# Side-chain swaps in a nanobody against a deazaflavin-dependent oxidoreductase

The target was a nitroreductase family deazaflavin-dependent oxidoreductase from Microbacteriaceae, possibly one domain of the full protein.

Target sequence: MLNPLTLRAARSGRGPFSLVEHVGRKSSRTFEAPLILAEVPDGFVAELTYGDRVNWYRNLVAGGGRVFHRGEWYRVVAVEPYGVEEGLRAFGAHASWVLRVLRRREFRLLRVAGP

Starting nanobody: QVQLVESGGGLVQPGGSLRLSCAASGSDFDENIMGWYRQAPGKQRELVAHIFINGNAYYADSVKGRFTISRDNAKNTVYLQMNSLKPEDTAVYYCNENKGLGYFSSSDYGGGGSSWGQGTQVTVSS

Here is the predicted structure of the unmutated complex.
């Protein structure tokens, strides 16, 4: 999905990228997907640019996983639908405007528990 | 159209046990995350337990070790075994199904991709 530079940036714990750790449905191997997530009180909001059929999301829904954000790991305890207006607000004014222009409407809450 | 029907609630003494069931119809049950939530009078609805598609389960700290969530995909049913019940477990318990996969539109926001049962009352009192 993203190039090696975004993966390296996400692993540093700095910048806008987070990591979603997920376990393969078939392989049982652990994978990491770099994503831009919005922090909210109950966890993290993801926008599903390519829909809900991408592997990181399907793996997360199948068995859970973790989020690495700003140097800390959080265990994903639930995956829930998230409202469009709430999702757009969570990503901030500039990103919200871009997402509206691109007609992005697929948001999910990754509900977490602490480390 | 998804329907969730909870059963198994009731009045029980402290230390007792109950088993809640939630039968789902009209859904792709095997592709959805199932959960139990509860709401006590005057409180917000809170997560009790979630079970992922592969059977991994997560529990609120207040119920860990006492409650067990399980699912039977052949019967489209999720269960909550509640042991060592305490008065503070008194609440209406709601079954929840979240579309993990599959289609939902922007009109499904807030509740369209998430389904709730009507709830079953659990009362723990002497």
């Amino acid at each position: 999905m993203l190039n090696p530079l975004t993966l390296r940036a996400a692993r540093s714990g700095r910048g806008p990228f987070s990591l979603v750790e997920h376990v393969g449905r078939k392989s049982s191997r652990t994978f990491e997907a770099p994503l831009i997530l919005a922090e909210v009180p109950d966890g993290f909001v993801a926008e599903l640019t390519y829909g809900d059929r991408v592997n990181w999301y399907r793996n997360l829904v199948a068995g859970g996983g973790r989020v690495f954000h700003r140097g800390e790991w959080y265990r994903v305890v639930a995956v829930e639908p998230y409202g469009v207006e709430e999702g757009l607000r969570a990503f901030g004014a500039h990103a919200s405007w871009v997402l509206r222009v691109l007609r992005r409407r697929e948001f999910r809450l990754l509900r977490v528990a602490g480390p | 159209q998804v329907q969730l029907v909870e059963s198994g609630g009731g009045l029980v003494q402290p230390g007792g046990s109950l088993r809640l069931s939630c039968a789902a119809s009209g859904s792709d049950f095997d592709e959805n995350i199932m959960g139990w939530y509860r709401q006590a009078p005057g409180k917000q609805r809170e997560l009790v337990a979630h079970i992922f598609i592969n059977g991994n389960a997560y529990y609120a700290d207040s119920v860990k070790g006492r409650f067990t969530i399980s699912r039977d995909n052949a019967k489209n049913t999720v269960y909550l075994q509640m042991n060592s019940l305490k008065p503070e477990d008194t609440a209406v318990y709601y079954c929840n199904e979240n579309k993990g996969l599959g289609y939902f539109s922007s009109s499904d926001y807030g509740g369209g991709g998430s389904s709730w049962g009507q709830g079953t009352q659990v009362t723990v009192s002497s």

The site centred on a target helix carrying Y57 and V61, the loop at G63 and G64, and a strand from V76 to P81. Numbering is sequential along each chain, not an antibody scheme. All structures were predicted, and every outcome came from comparing modelled interfaces rather than from measurement.

## 1. I33A and K99L

The first mutant ranked better than the start and became the best design so far. In CDR1, I33 had packed against target V61 and V79, whereas alanine only grazed V61. Leucine at CDR3 position 99, like lysine, made only light contact. The nanobody shifted, adding packing from framework Y37 and L47 to target E80 and R111. A smaller residue 33 may have allowed this, but the swaps were not separated.

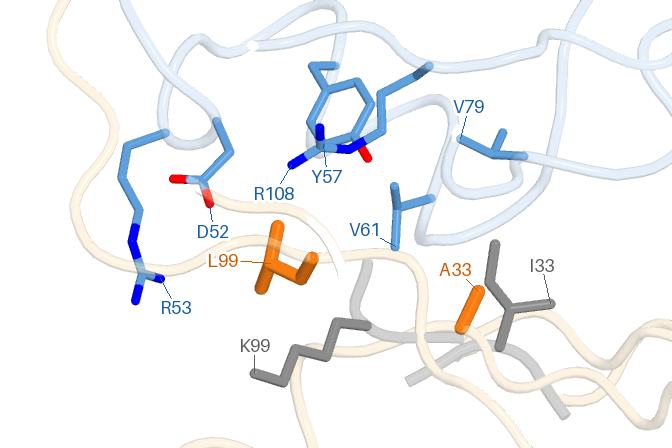
I33A and K99L near target Y57, V61 and V79, with old side chains gray, new ones orange and target residues blue. Dashes in these pictures mark polar contacts in a single prediction; the discussion ignores those that don't recur across predictions.

## 2. F52N and S114L

This pair ranked far worse, and no reliable pose emerged. In CDR2, F52 had lain across target V61 to G64, V77 and A78, while S114 in CDR3 had only brushed target P81. Losing the ring was the likelier cause, though either swap could have contributed.

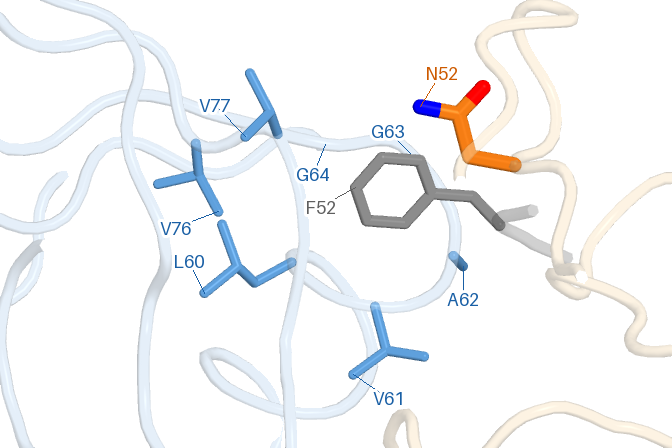
Binder F52N beside target V61, G63, G64 and V77.

## 3. E31Q and S114P

The design ranked better with these swaps, and both were kept. Glutamine in CDR1 gave up a salt bridge to target R53, but proline turned a glancing contact with target P81 into packing. Ring-to-ring contact and a stiffer CDR3 plausibly outweighed the lost charge pair.

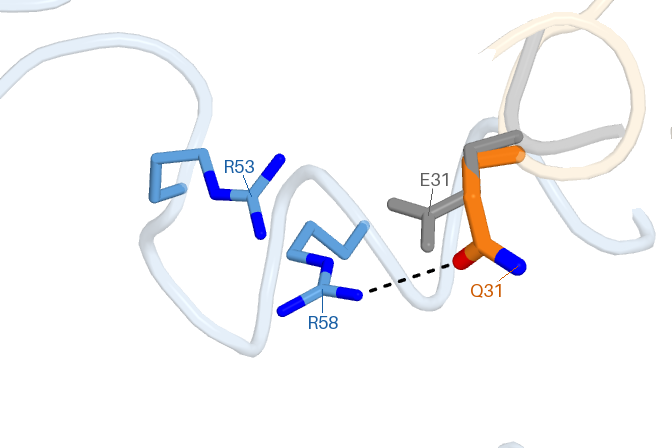
Binder E31Q near target R53 and R58.

## 4. A33P and N98V

The mutant ranked far worse and could not be placed with confidence. N98 in CDR3 had made backbone hydrogen bonds to target Y57 and R108 and packed on V61 and V79. Branched valine or rigid proline may have distorted the loops facing this patch.

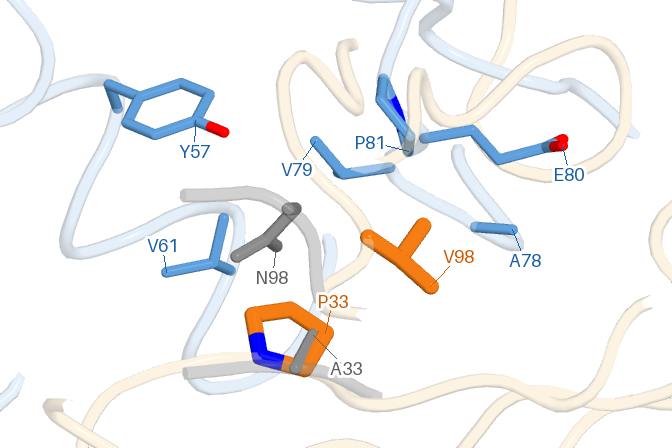
Binder A33P and N98V near target Y57, V61 and V79.

## 5. L101F and Y109F

Together these CDR3 swaps ranked worse. F101 replaced a faint contact with a backbone hydrogen bond to target D52 and packing on R53. F109 reached target R103, where tyrosine had held no lasting contact. These gains did not explain the decline.

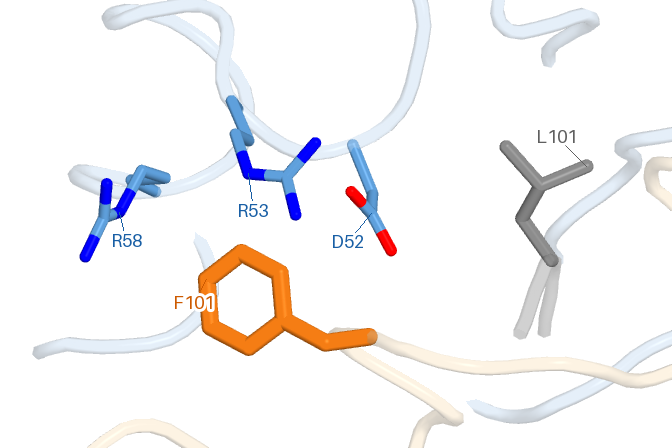
Binder L101F near target D52, R53 and R58.

## 6. F52N

On its own, F52N ranked far worse, again without a dependable pose. This swap was therefore enough to disrupt the predicted complex. Glycines leave backbone exposed for a flat ring to cover, and small, polar asparagine probably could not span target G63, G64 and V77.

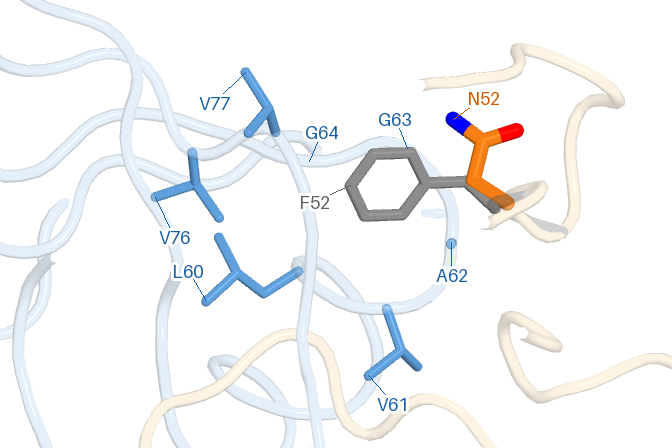
Binder F52N among target A62, G63, G64 and V77.

## 7. L99K and P114S

Restoring these two starting residues ranked far worse and left the pose uncertain. L99 had only skimmed target D52 and R108, while P114 had packed on P81. The start had accommodated both lysine and serine, so their cost apparently depended on the other swaps.

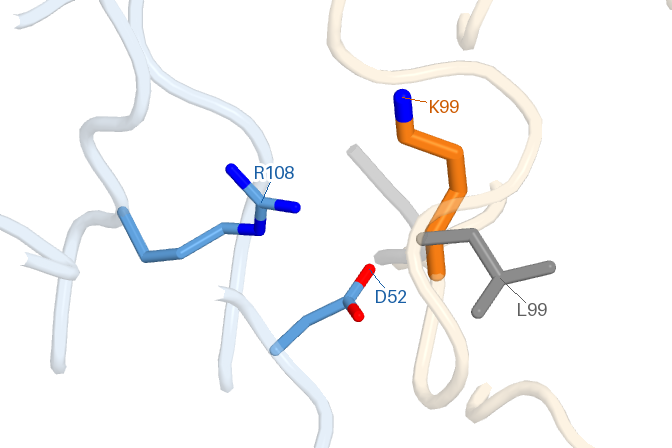
Binder L99K near target D52 and R108.

## 8. F52W and D108L

This mutant ranked worse. Tryptophan reached target V76 and V79 but left A62, and L108 in CDR3 only brushed target R105. The nanobody moved, breaking hydrogen bonds from its H50 and I53 to the backbone of target V79 and V61. The larger ring may have pushed CDR2 out of position, although it was not tested alone.

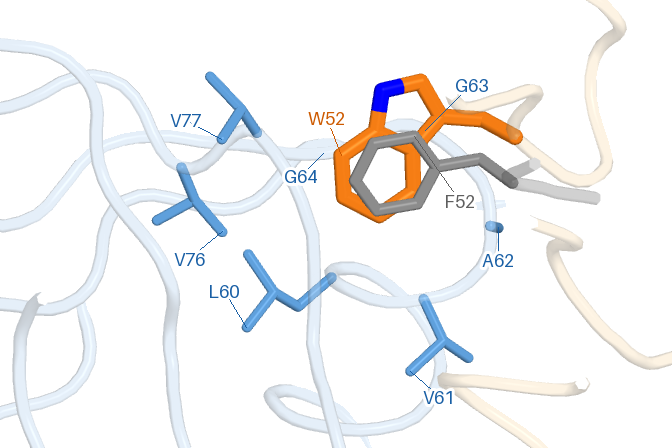
Binder F52W beside target V61, G63, G64 and V76.

## 9. N54T and Y109I

The combination ranked worse than the best design so far. In CDR2, N54 had packed on target A62 and shared a backbone hydrogen bond with it; threonine merely grazed G63, perhaps because its branching suited the turn less well. I109 made slight contact with target R53. In the shifted pose, binder Y37 lost its hydrogen bond to target E80, and L47 left R111.

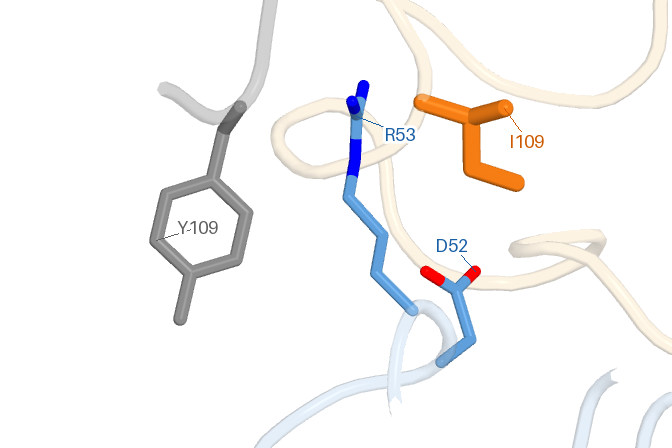
Binder Y109I near target D52 and R53.

## 10. G100D and S105H

With these CDR3 swaps, the design ranked worse. Glycine had lightly touched target D52, and aspartate now put a negative charge beside that acid, probably causing repulsion. Binder position 105 had no steady partner before or after. Binder I53 also lost its backbone bond to target V61.

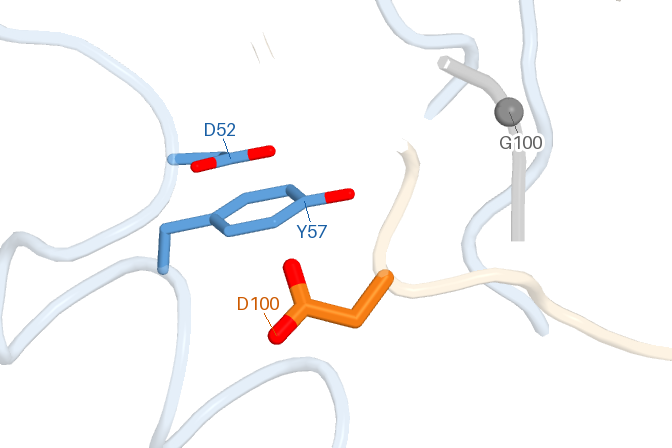
Binder G100D near target D52 and Y57.

## 11. A33G and N98D

These also ranked worse. Glycine dropped the light contact with target V61, and D98 kept only the packing on V79, losing the backbone bonds to Y57 and R108. As the pose changed, binder F52 and I53 lost contacts with V61 too. A charge may have been unwelcome against the valines, but added flexibility at position 33 could also have mattered.

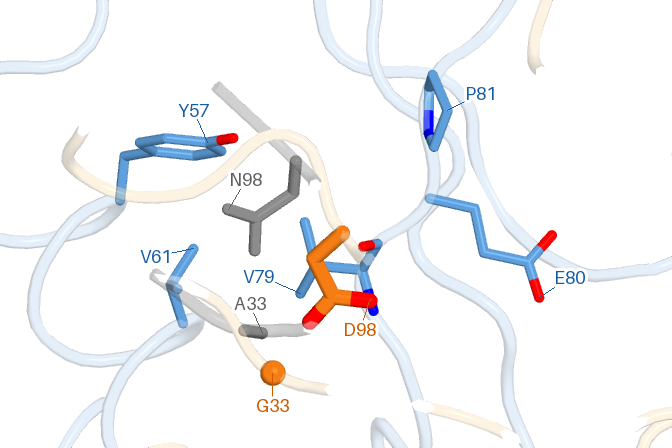
Binder A33G and N98D near target Y57, V61 and V79.

## 12. A33I

This single reversion ranked far worse, with no trustworthy pose. Alanine had only just touched target V61, whereas isoleucine had packed there in the starting design. The nanobody's revised position presumably left too little room for the larger side chain.

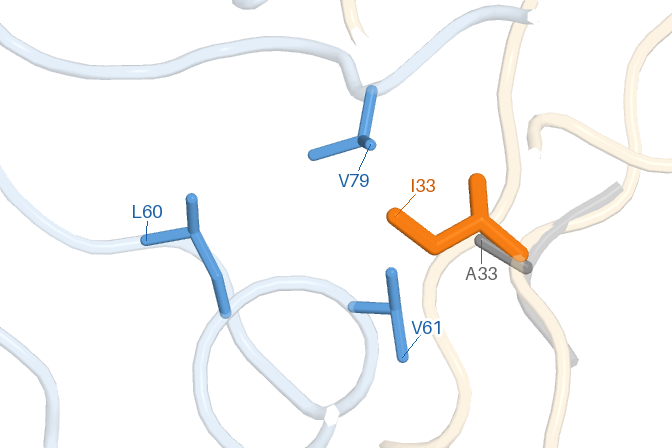
Binder A33I near target L60, V61 and V79.

## 13. D28A and A57T

The mutant carrying these CDR1 and CDR2 swaps ranked worse. Neither position contacted the target steadily, before or after. Yet the pose moved, binder H50 lost its bond to target V79, and F52 left V61 and A78. Any effect was presumably indirect, through loop shape.

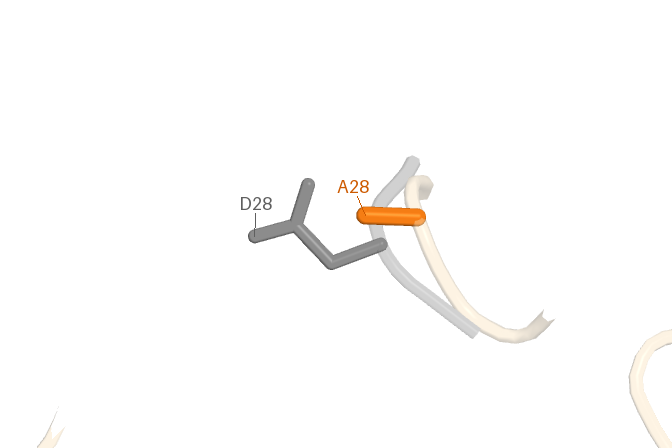
Binder D28A, with no target residue close enough to draw.

## 14. F52I and L101P

Here the design ranked far worse, and its placement became unreliable. Isoleucine was hydrophobic but lacked the flat face that F52 had spread over target G63 and G64. Proline replaced a leucine that had hardly touched target D52, but it could have bent CDR3, so the cause remained open.

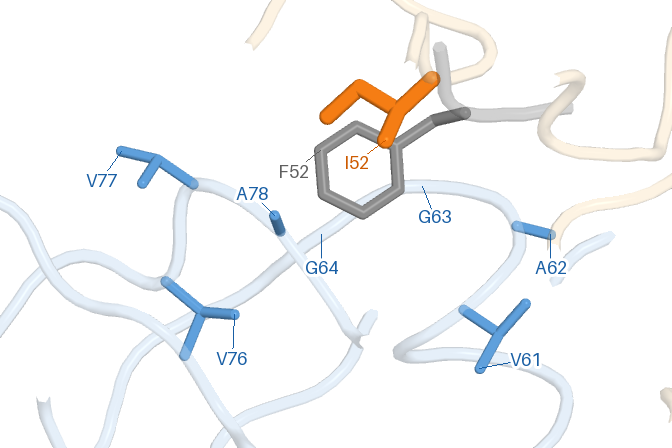
Binder F52I beside target G63, G64, V77 and A78.

## 15. H50W and D108S

This pair ranked better and became the best design so far. In CDR2, H50 had packed on target A78 and hydrogen-bonded to the V79 backbone; tryptophan gave up that bond but covered the strand from V77 to E80. Binder position 108 stayed without a steady contact. The broader packing probably paid for a shift that loosened binder F52 and I53 from target V61, though removing the acid may also have helped.

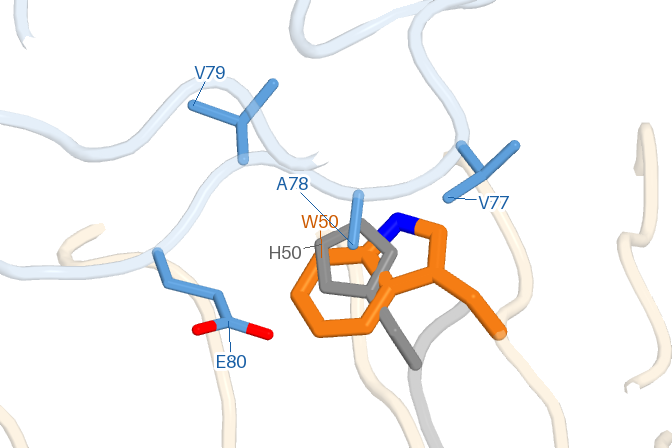
Binder H50W along target V77, A78, V79 and E80.

## 16. Q31E and E97L

The result ranked better again, and both swaps were carried forward. E31 grazed target V61 without regaining its salt bridge, and L97 in CDR3 touched P81 as lightly as glutamate had. The gain seemed to come from a pose shift: binder F52 and I53 recovered their contacts with target V61, and N98 gained a hydrogen bond to Y57.

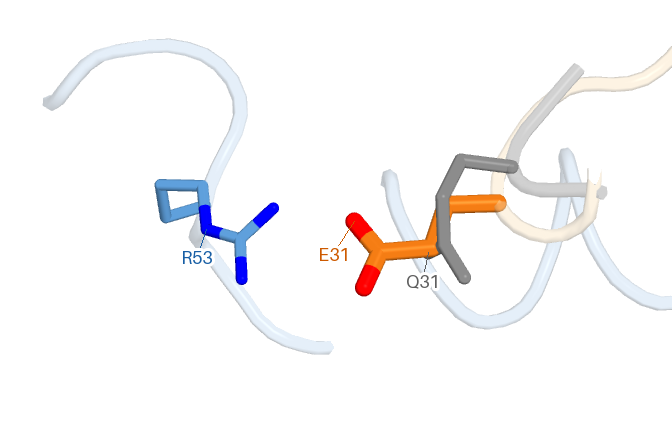
Binder Q31E near target R53.

## 17. L99R

Arginine alone ranked better and was kept. Leucine had brushed target P81 and R108, and arginine added light contacts with D52 and Y57. Binder E31 gained a backbone hydrogen bond to target R58, while N98 lost its backbone bond to Y57. Attraction to target D52 was possible, but no salt bridge appeared, and lysine had fared badly alongside P114S, so charge alone was an incomplete explanation.

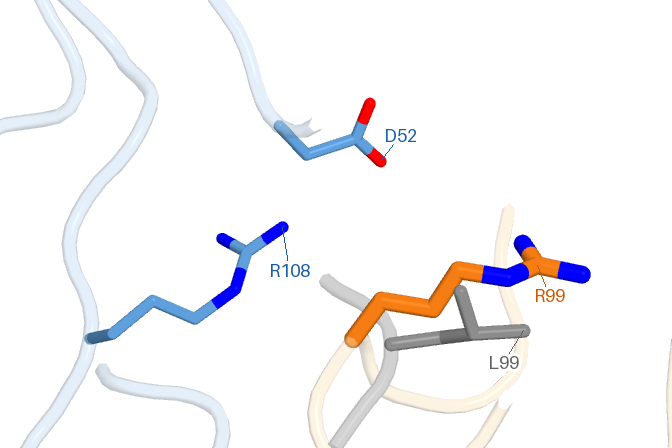
Binder L99R near target D52 and R108.

## What the target favored

Mutant 17 was the overall best. It ranked far better than the start, had a confidently predicted interface, and carried I33A, H50W, E97L, K99R, D108S and S114P.

Final nanobody: QVQLVESGGGLVQPGGSLRLSCAASGSDFDENAMGWYRQAPGKQRELVAWIFINGNAYYADSVKGRFTISRDNAKNTVYLQMNSLKPEDTAVYYCNLNRGLGYFSSSSYGGGGPSWGQGTQVTVSS

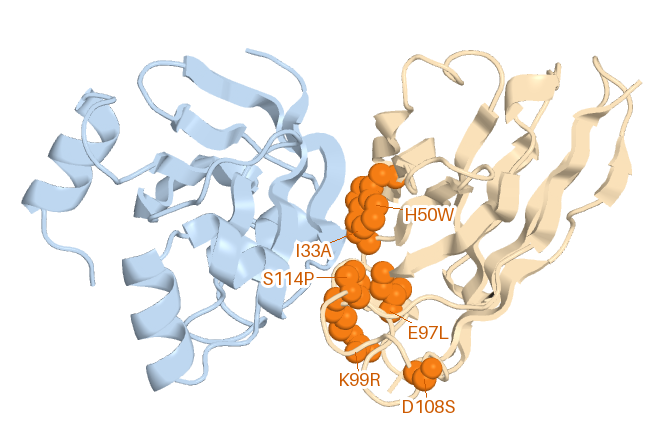
The final complex, with the target pale blue, the binder pale orange and side chains changed from the start as orange spheres.

The predictions favored aromatic cover from CDR2: phenylalanine at binder 52 over the target's glycine loop, and tryptophan at 50 along the A78 to E80 strand. Binder I53 and N54 supplied backbone bonds to target V61 and A62, while framework Y37 and L47 met E80 and R111. In CDR3, neutral N98 bonded to target Y57 beside the valines, and P114 packed on P81. Single swaps supported F52, a small alanine at 33 and arginine over leucine at 99; the other preferences rested on paired swaps or contacts.

The predictions argued most clearly against asparagine at binder 52 and a return to isoleucine at 33. More tentatively, they disfavored isoleucine or tryptophan at 52, threonine at 54, proline or glycine at 33, valine at 98, and an acid at 98 or 100. Extra CDR3 contacts did not guarantee a better rank, and most mutants that ranked worse but kept a pose had lost hydrogen bonds from CDR2 to the target's backbone.